Side-chain replacements in a nanobody against a Stenotrophomonas AP2 domain protein

Target, an AP2 domain-containing protein (possibly one domain of it): MRRKLGEWEVWSSVENDGGPTYRTAIWVKHEGRGIIRAHYLQGFRHNQAEEATRFIEQQLNDVTGVSVDGTLRIR

Starting nanobody: QVQLQESGGGLVQAGGSLRLSCVASGRTFSSDMDVWFRQAPGKERKFVAAIEGKTTSSAESVKGRFTISRDNAKNTVHLQMNSLKPEDTAVYYCHSFDDPYNLVYWGKGTQVTVSS

Backbone model:
């Protein structure tokens, strides 16, 4: 799922490094400024990719904006 | 299952050039976003360059010096690095995003060391 917030593109990801759990992140991209950042959500563990996907997509929907340095604003 | 393999790193003098490669198995590099990141010791991974379709972008610190490209015939993404500086020293990682699930695939990295 991808969202556009002003000049920022914002999307979610799920990744696994070979262990039993998945990490979730919110990514931001500003095309004009050459910024791409990942914001990993700490303190959450997911045993299945589908669960992780539902979780991070809900968090993505709560993002209200992105500051000039790529920091998330969440409501 | 997607696997990424970086290569092309090494030791080079300042002002020199290197060309990094990232080969994927299990998917085709095409319209998905592929990204190079780098990580210096003790620092966070930082964006270097991205390609999505035919559109490319790069971090300000490497603009004009580094060029990302994709060779679909060889299923390979490249990073051409010119005018290298000691501050470019890092492990360089290839990422790929798998649409529609946005799964992130990481390579193992390739070391680039630029001597003064």
């Amino acid at each position: 799922m991808r969202r556009k917030l002003g000049e920022w593109e914002v999307w979610s990801s799920v990744e696994n490094d070979g262990g039993p759990t998945y990490r979730t992140a919110i990514w931001v991209k500003h095309e004009g400024r050459g910024i791409i950042r990942a914001h990993y959500l700490q303190g959450f563990r997911h045993n299945q990719a589908e669960e992780a996907t539902r979780f991070i997509e809900q968090q993505l929907n709560d993002v209200t904006g992105v500051s000039v340095d790529g920091t998330l604003r969440i409501r | 299952q997607v696997q990424l393999q970086e290569s092309g790193g090494g030791l080079v003098q300042a002002g020199g050039s290197l060309r990094l490669s990232c080969v994927a198995s299990g998917r085709t590099f095409s319209s998905d976003m592929d990204v190079w990141f780098r990580q210096a010791p003790g620092k966070e991974r930082k964006f270097v360059a991205a390609i999505e379709g035919k559109t490319t972008s790069s971090a300000e610190s490497v603009k004009g010096r580094f060029t990302i490209s994709r060779d679909n015939a060889k299923n390979t993404v490249h990073l051409q690095m010119n005018s290298l500086k000691p501050e470019d020293t890092a492990v360089y990682y290839c990422h790929s995003f798998d649409d529609p699930y946005n799964l992130v695939y990481w390579g193992k990295g390739t070391q680039v060391t630029v001597s003064s």

The site lay mainly on the target's strands, including W11 to E15, W27, K29 and G34 to I36, with loop residue R2 nearby. The nanobody met it with all three CDRs and with framework residues F37, F47 and W106. Numbering is sequential along each chain and follows no antibody scheme. All structures and binding effects here are model predictions, not experimental findings.

1. The first replacement was E52P, in CDR2, where the glutamate formed salt bridges with target R2 and K29 and lay near the like-charged target E9. This design was predicted to bind worse than the start, which remained the running best. It had no reliable pose. Losing the negative charge probably hurt, and proline may also have strained the backbone.

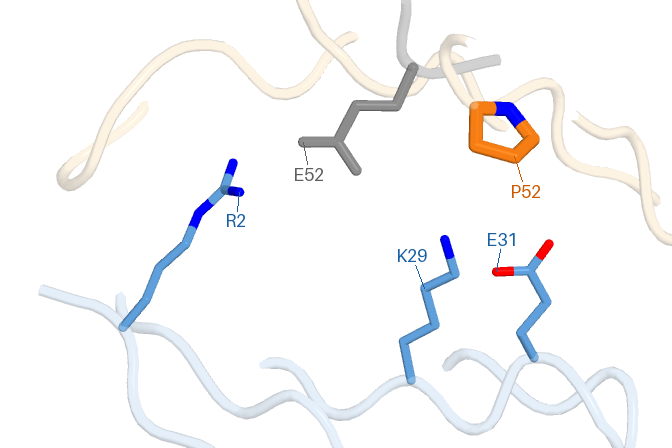
E52P beside target R2, K29 and E31, with the old side chain gray, the new one orange and target residues blue. Throughout, dashed lines are the polar contacts of just the one model drawn; some don't hold up in repeat predictions, and the text doesn't count them.

2. D99F changed a CDR3 aspartate that had no lasting contact with the target. Predicted affinity was higher, and this design became the running best. F99 packed against target R2 and W11, and binder V104 now touched target E15. An aromatic ring can cover both an indole and an arginine side chain, which likely explained the gain.

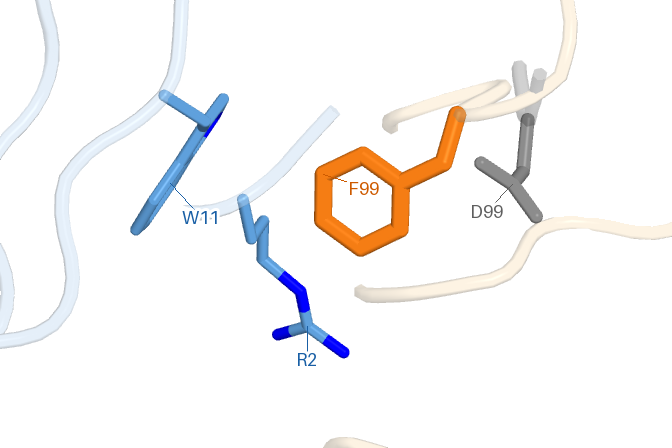
D99F with target R2 and W11.

3. V104S replaced a CDR3 valine that rested against target S13 and E15. The design was predicted to bind far better and took over as the running best, now carrying F99 and S104. The serine hydrogen-bonded to target S13, while its backbone paired with target V14. Binder W106 also gained packing on target W27 and a hydrogen bond to target Y40. A small hydroxyl group probably suited this polar spot better than a branched hydrocarbon.

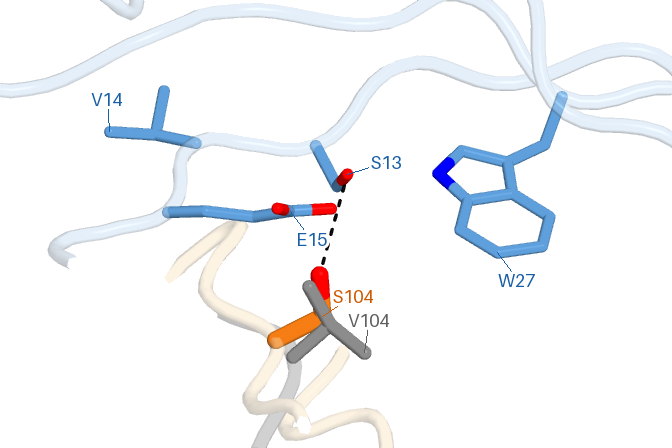
V104S with target S13, V14, E15 and W27.

4. F97N, N102L and L103P were made together in CDR3. F97 had packed on target W11 and W27, N102 had paired its backbone with target V14 and touched target T53, and L103 had leaned on target V14. Predicted affinity was far lower, and all three were dropped. The complex could not be modelled with confidence. Losing the ring or forcing proline into the paired stretch could have been responsible, but the effects were not separable.

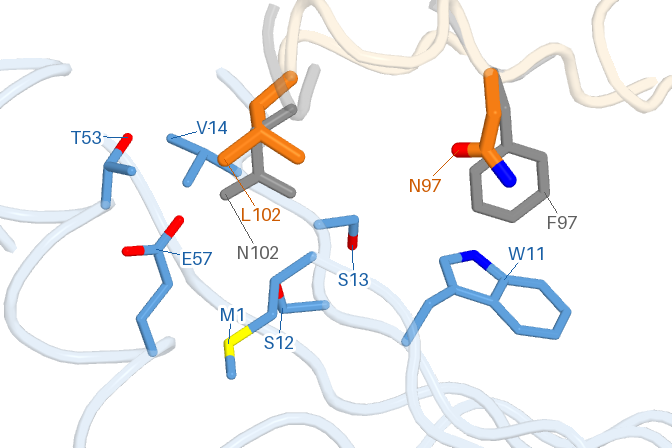
N102L and F97N near target W11, S12, S13, V14 and T53.

5. In CDR1, M33L exchanged a methionine that lay against target W11. Predicted binding was about the same, so the running best stood. Leucine kept the contact, and binder S104 added a hydrogen bond to target E15. Either hydrophobic side chain seemed adequate here.

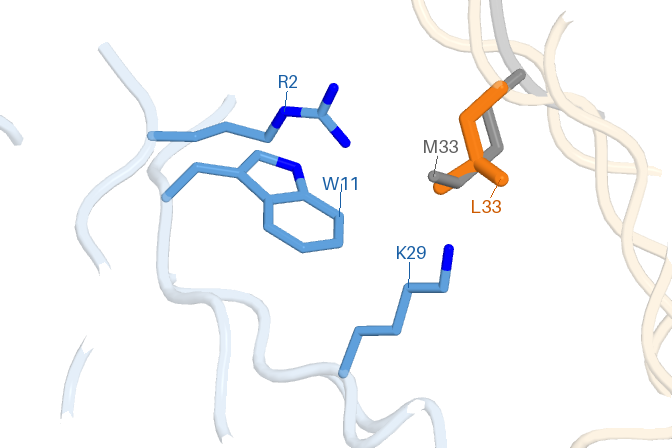
M33L with target R2, W11 and K29.

6. The next design combined S58L, F97S and S104A. S58, in CDR2, had only grazed target G34; F97 had packed on target W11 and W27; and S104 had hydrogen-bonded to target S13 and V14. It was predicted to bind far worse and was discarded. L58 remained peripheral, S97 made no stable contact, and A104 kept the backbone bond and touched target E15 but lacked the hydroxyl for S13. Binder H95 gained a bond to target E15, while binder F99 and V35 lost their packing. Removing both a ring and a hydroxyl was the likely cause, in unknown shares.

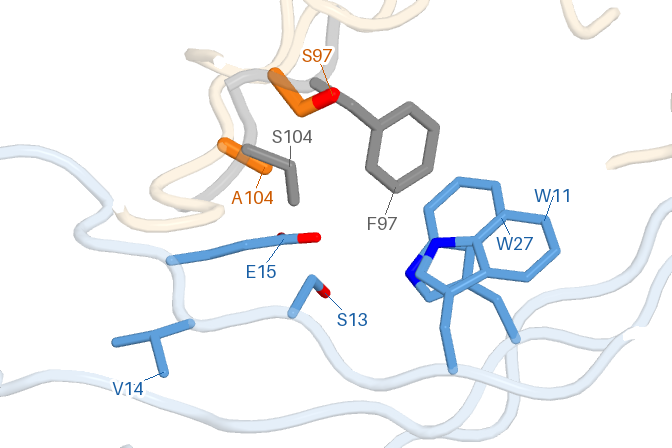
S104A and F97S with target W11, S13, V14, E15 and W27.

7. L103I rearranged the branching of the CDR3 side chain that packed on target V14. Predicted affinity hardly moved, and leucine stayed. Isoleucine only brushed V14, while binder F97 picked up target S13. Close packing at 103 apparently contributed little.

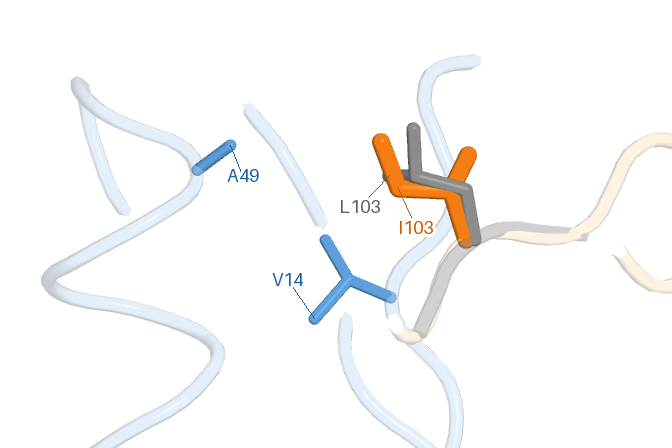
L103I with target V14 and A49.

8. E52D shortened the acid that, in the running best, formed a salt bridge with target R2. The design was predicted to bind about equally well and was not adopted. Aspartate reached both target R2 and K29, though it also sat near target E9. Charge seemed to matter more than length.

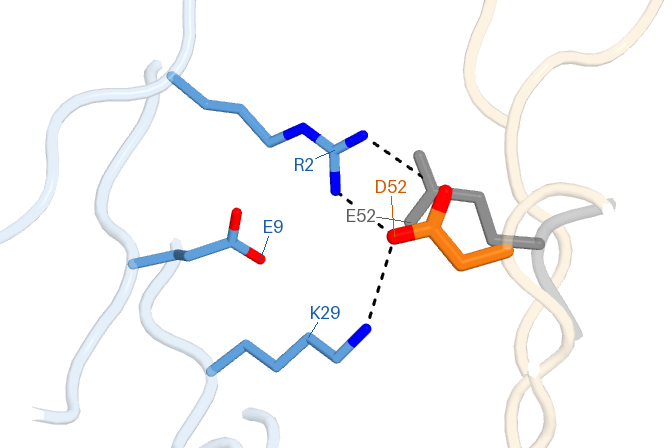
D52 replacing E52 near target R2, E9 and K29.

9. F97Q, N102G and L103F altered the CDR3 residues that touched target W11 and W27, V14 and T53, and V14, respectively. Predicted affinity was lower, leaving the running best in place. Q97 packed on and hydrogen-bonded to target W11 but no longer reached W27. G102 kept the backbone bond, and F103 touched target V14 and A49. Binder S104 switched its side-chain bond from target S13 to E15, and binder V35 left target I36. The missing ring at 97 was a plausible cause, though it was not tested alone.

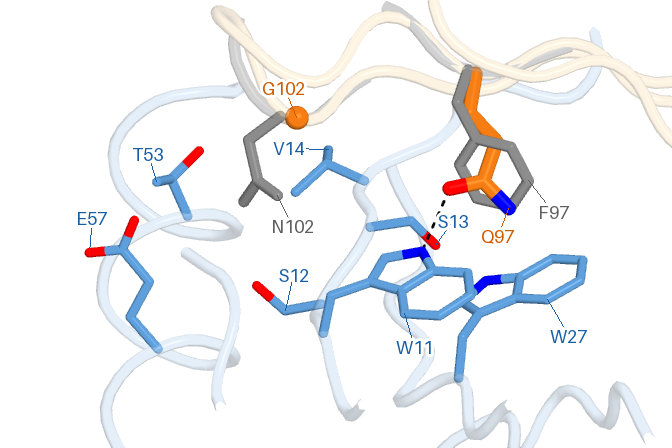
N102G and F97Q near target W11, S13, V14, W27 and T53.

10. N102S trimmed the asparagine that paired with the backbone of target V14 and touched target T53. There was no clear change in predicted affinity, and the running best kept N102. Serine preserved the backbone bond without the T53 contact, suggesting that this position worked mainly through its main chain.

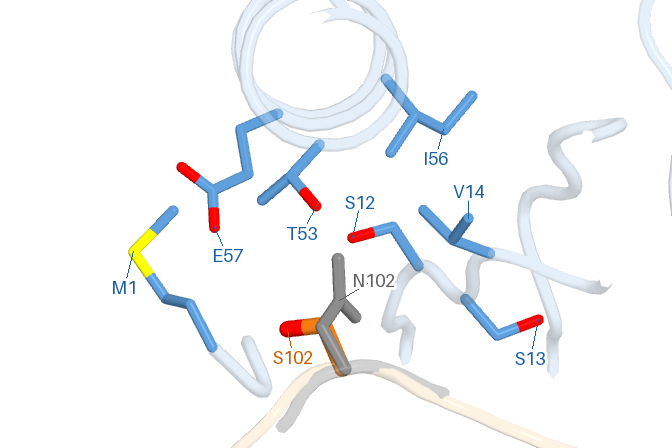
N102S near target S12, S13, V14 and T53.

11. A59H enlarged a CDR2 residue in marginal contact with target G34. The design was predicted to bind much as before and was set aside. Histidine also just skimmed G34, so the added bulk apparently found nothing to engage.

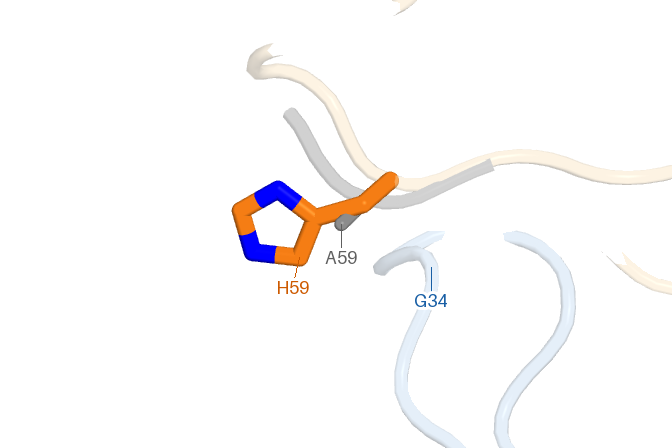
A59H beside target G34.

12. A50T, also in CDR2, replaced an alanine that scarcely reached target I36. Predicted affinity was essentially unchanged, and alanine was retained. Threonine did pack on I36, and binder F97 touched target S13, but these added contacts brought no evident benefit.

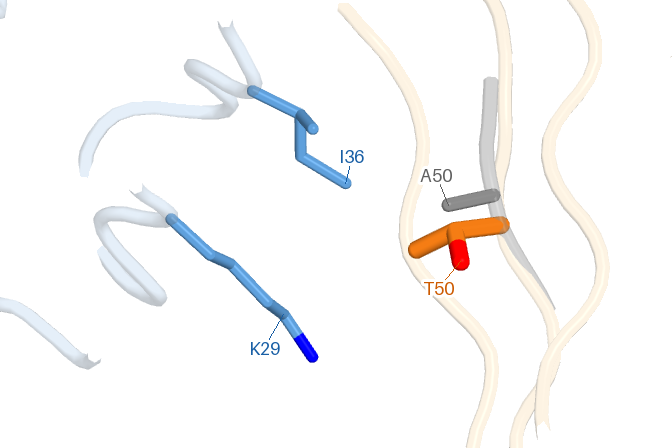
A50T with target K29 and I36.

13. M33I, F97L and F99T changed three residues that packed on target W11, with F97 also touching target W27 and F99 target R2. This design was predicted to bind far worse and went no further. I33 still met W11, but L97 packed only on target S13, and T99 had no persistent partner. Binder S104 traded target S13 for E15, and binder N102 bonded to the backbone of target S12. Stripping two rings from around W11 probably drove the loss, although no single replacement could be blamed.

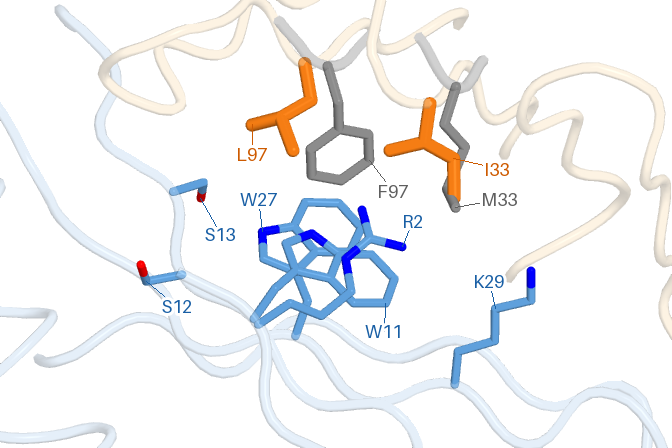
F97L and M33I near target R2, W11, S13 and W27.

14. F99W enlarged the ring lying against target R2 and W11. Predicted affinity stayed level, so F99 remained. Tryptophan packed on the same partners, suggesting that a phenyl ring already covered the useful surface.

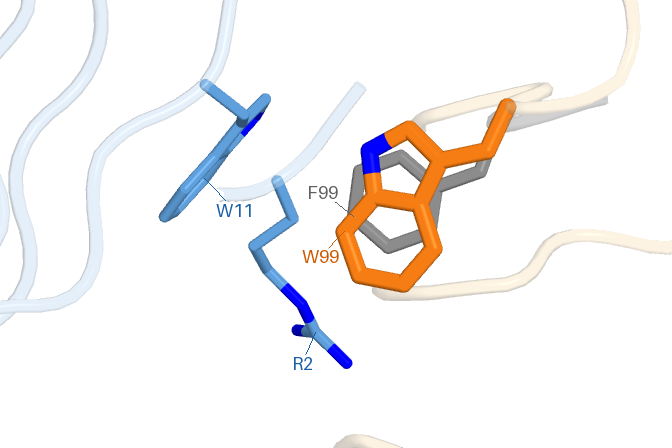
F99W with target R2 and W11.

15. H95Y, at the base of CDR3, replaced a histidine that packed on target W27. The design was predicted to bind far worse, and the running best was unchanged. Tyrosine kept W27 and both packed on and hydrogen-bonded to target E15. However, binder S104 lost its bond to target S13, binder W106 its packing on target W27, and binder V35 its contact with target I36. The longer side chain probably displaced its neighbors, costing more than it added.

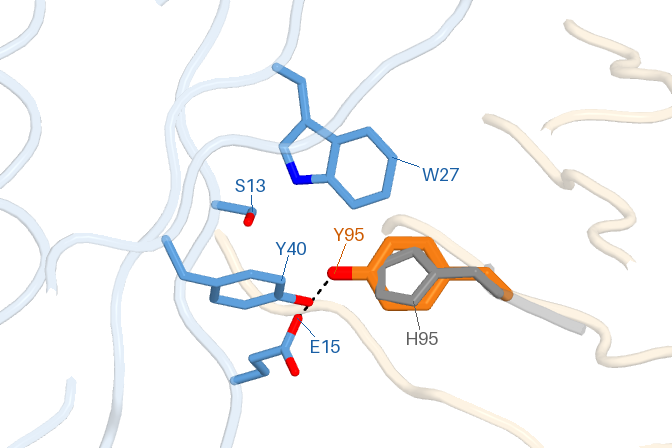
H95Y with target S13, E15, W27 and Y40.

16. L103V shortened the leucine resting on target V14. Predicted binding was similar, and the replacement was not carried forward. Like isoleucine, valine made only slight contact with V14, again suggesting some tolerance at this position.

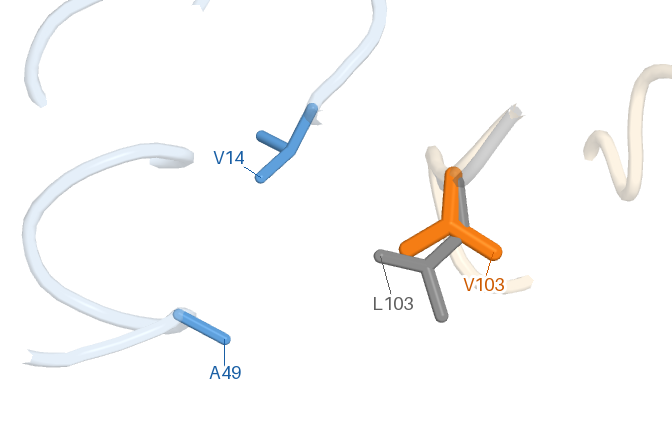
L103V with target V14 and A49.

17. E52Y put an aromatic ring in place of the acid paired with target R2. Predicted affinity was far lower, and glutamate stayed. As with proline, no dependable pose emerged. Only aspartate had been tolerated, so this basic patch appeared to need a carboxylate.

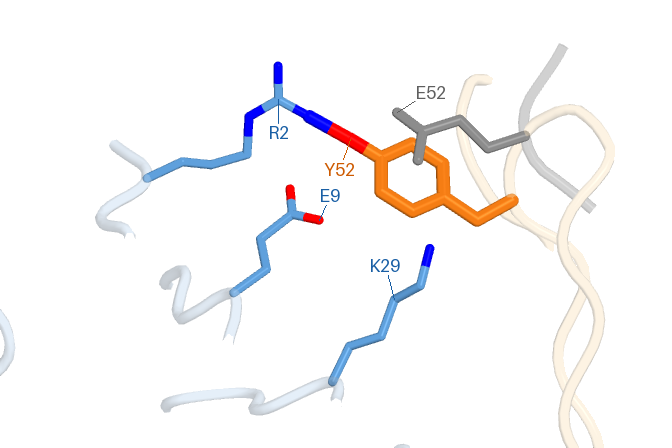
E52Y near target R2, E9 and K29.

18. S57L was combined with N102G and L103F. S57, in CDR2, had lightly touched target K29, N102 had contacted target V14 and T53, and L103 had packed on target V14. The design was predicted to bind better and became the running best. L57 packed against target K29, E31, G34 and I36, G102 kept the backbone bond, and F103 spanned target V14 and A49. The same CDR3 pair had accompanied a predicted loss in design 9, where F97 was replaced and S57 kept. Broader hydrophobic packing with F97 intact may explain the gain, but no replacement was isolated.

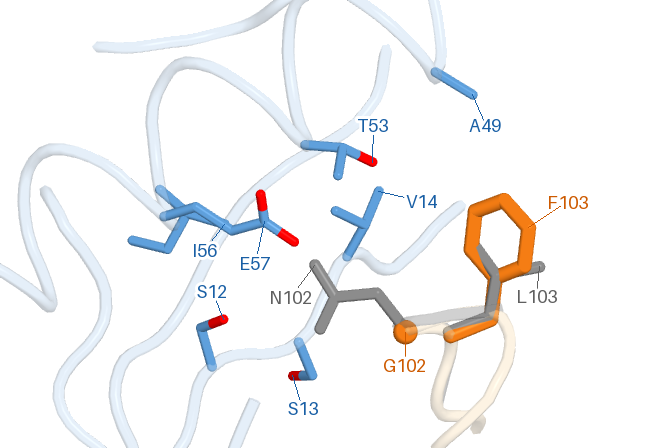
N102G and L103F near target S13, V14, A49 and T53.

The best design overall carried S57L, D99F, N102G, L103F and V104S. It had a confidently modelled interface and was predicted to bind far better than the start.

Its sequence: QVQLQESGGGLVQAGGSLRLSCVASGRTFSSDMDVWFRQAPGKERKFVAAIEGKTTLSAESVKGRFTISRDNAKNTVHLQMNSLKPEDTAVYYCHSFDFPYGFSYWGKGTQVTVSS

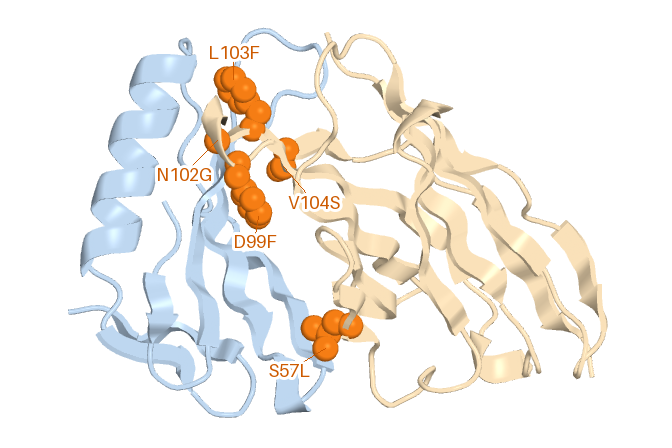
The whole final complex, with the target pale blue, the binder pale orange and side chains that differ from the start as orange spheres.

Taken together, the predictions favored aromatic rings at binder 97 and 99 against target W11, W27 and R2, although the evidence for 97 came only from combined replacements. They favored an acid at binder 52 facing target R2 and K29, and serine at binder 104 bonded to target S13, with the neighboring backbone paired to target V14. Leucine at binder 57 near target I36 and phenylalanine at binder 103 near target A49 were favored as a set with G102. Binder positions 33, 50, 59, 102 and 103 tolerated the single replacements tried. The changes to avoid were removing the charge at 52, giving up the rings around target W11, and putting tyrosine in place of binder H95, where new contacts came at the expense of established ones.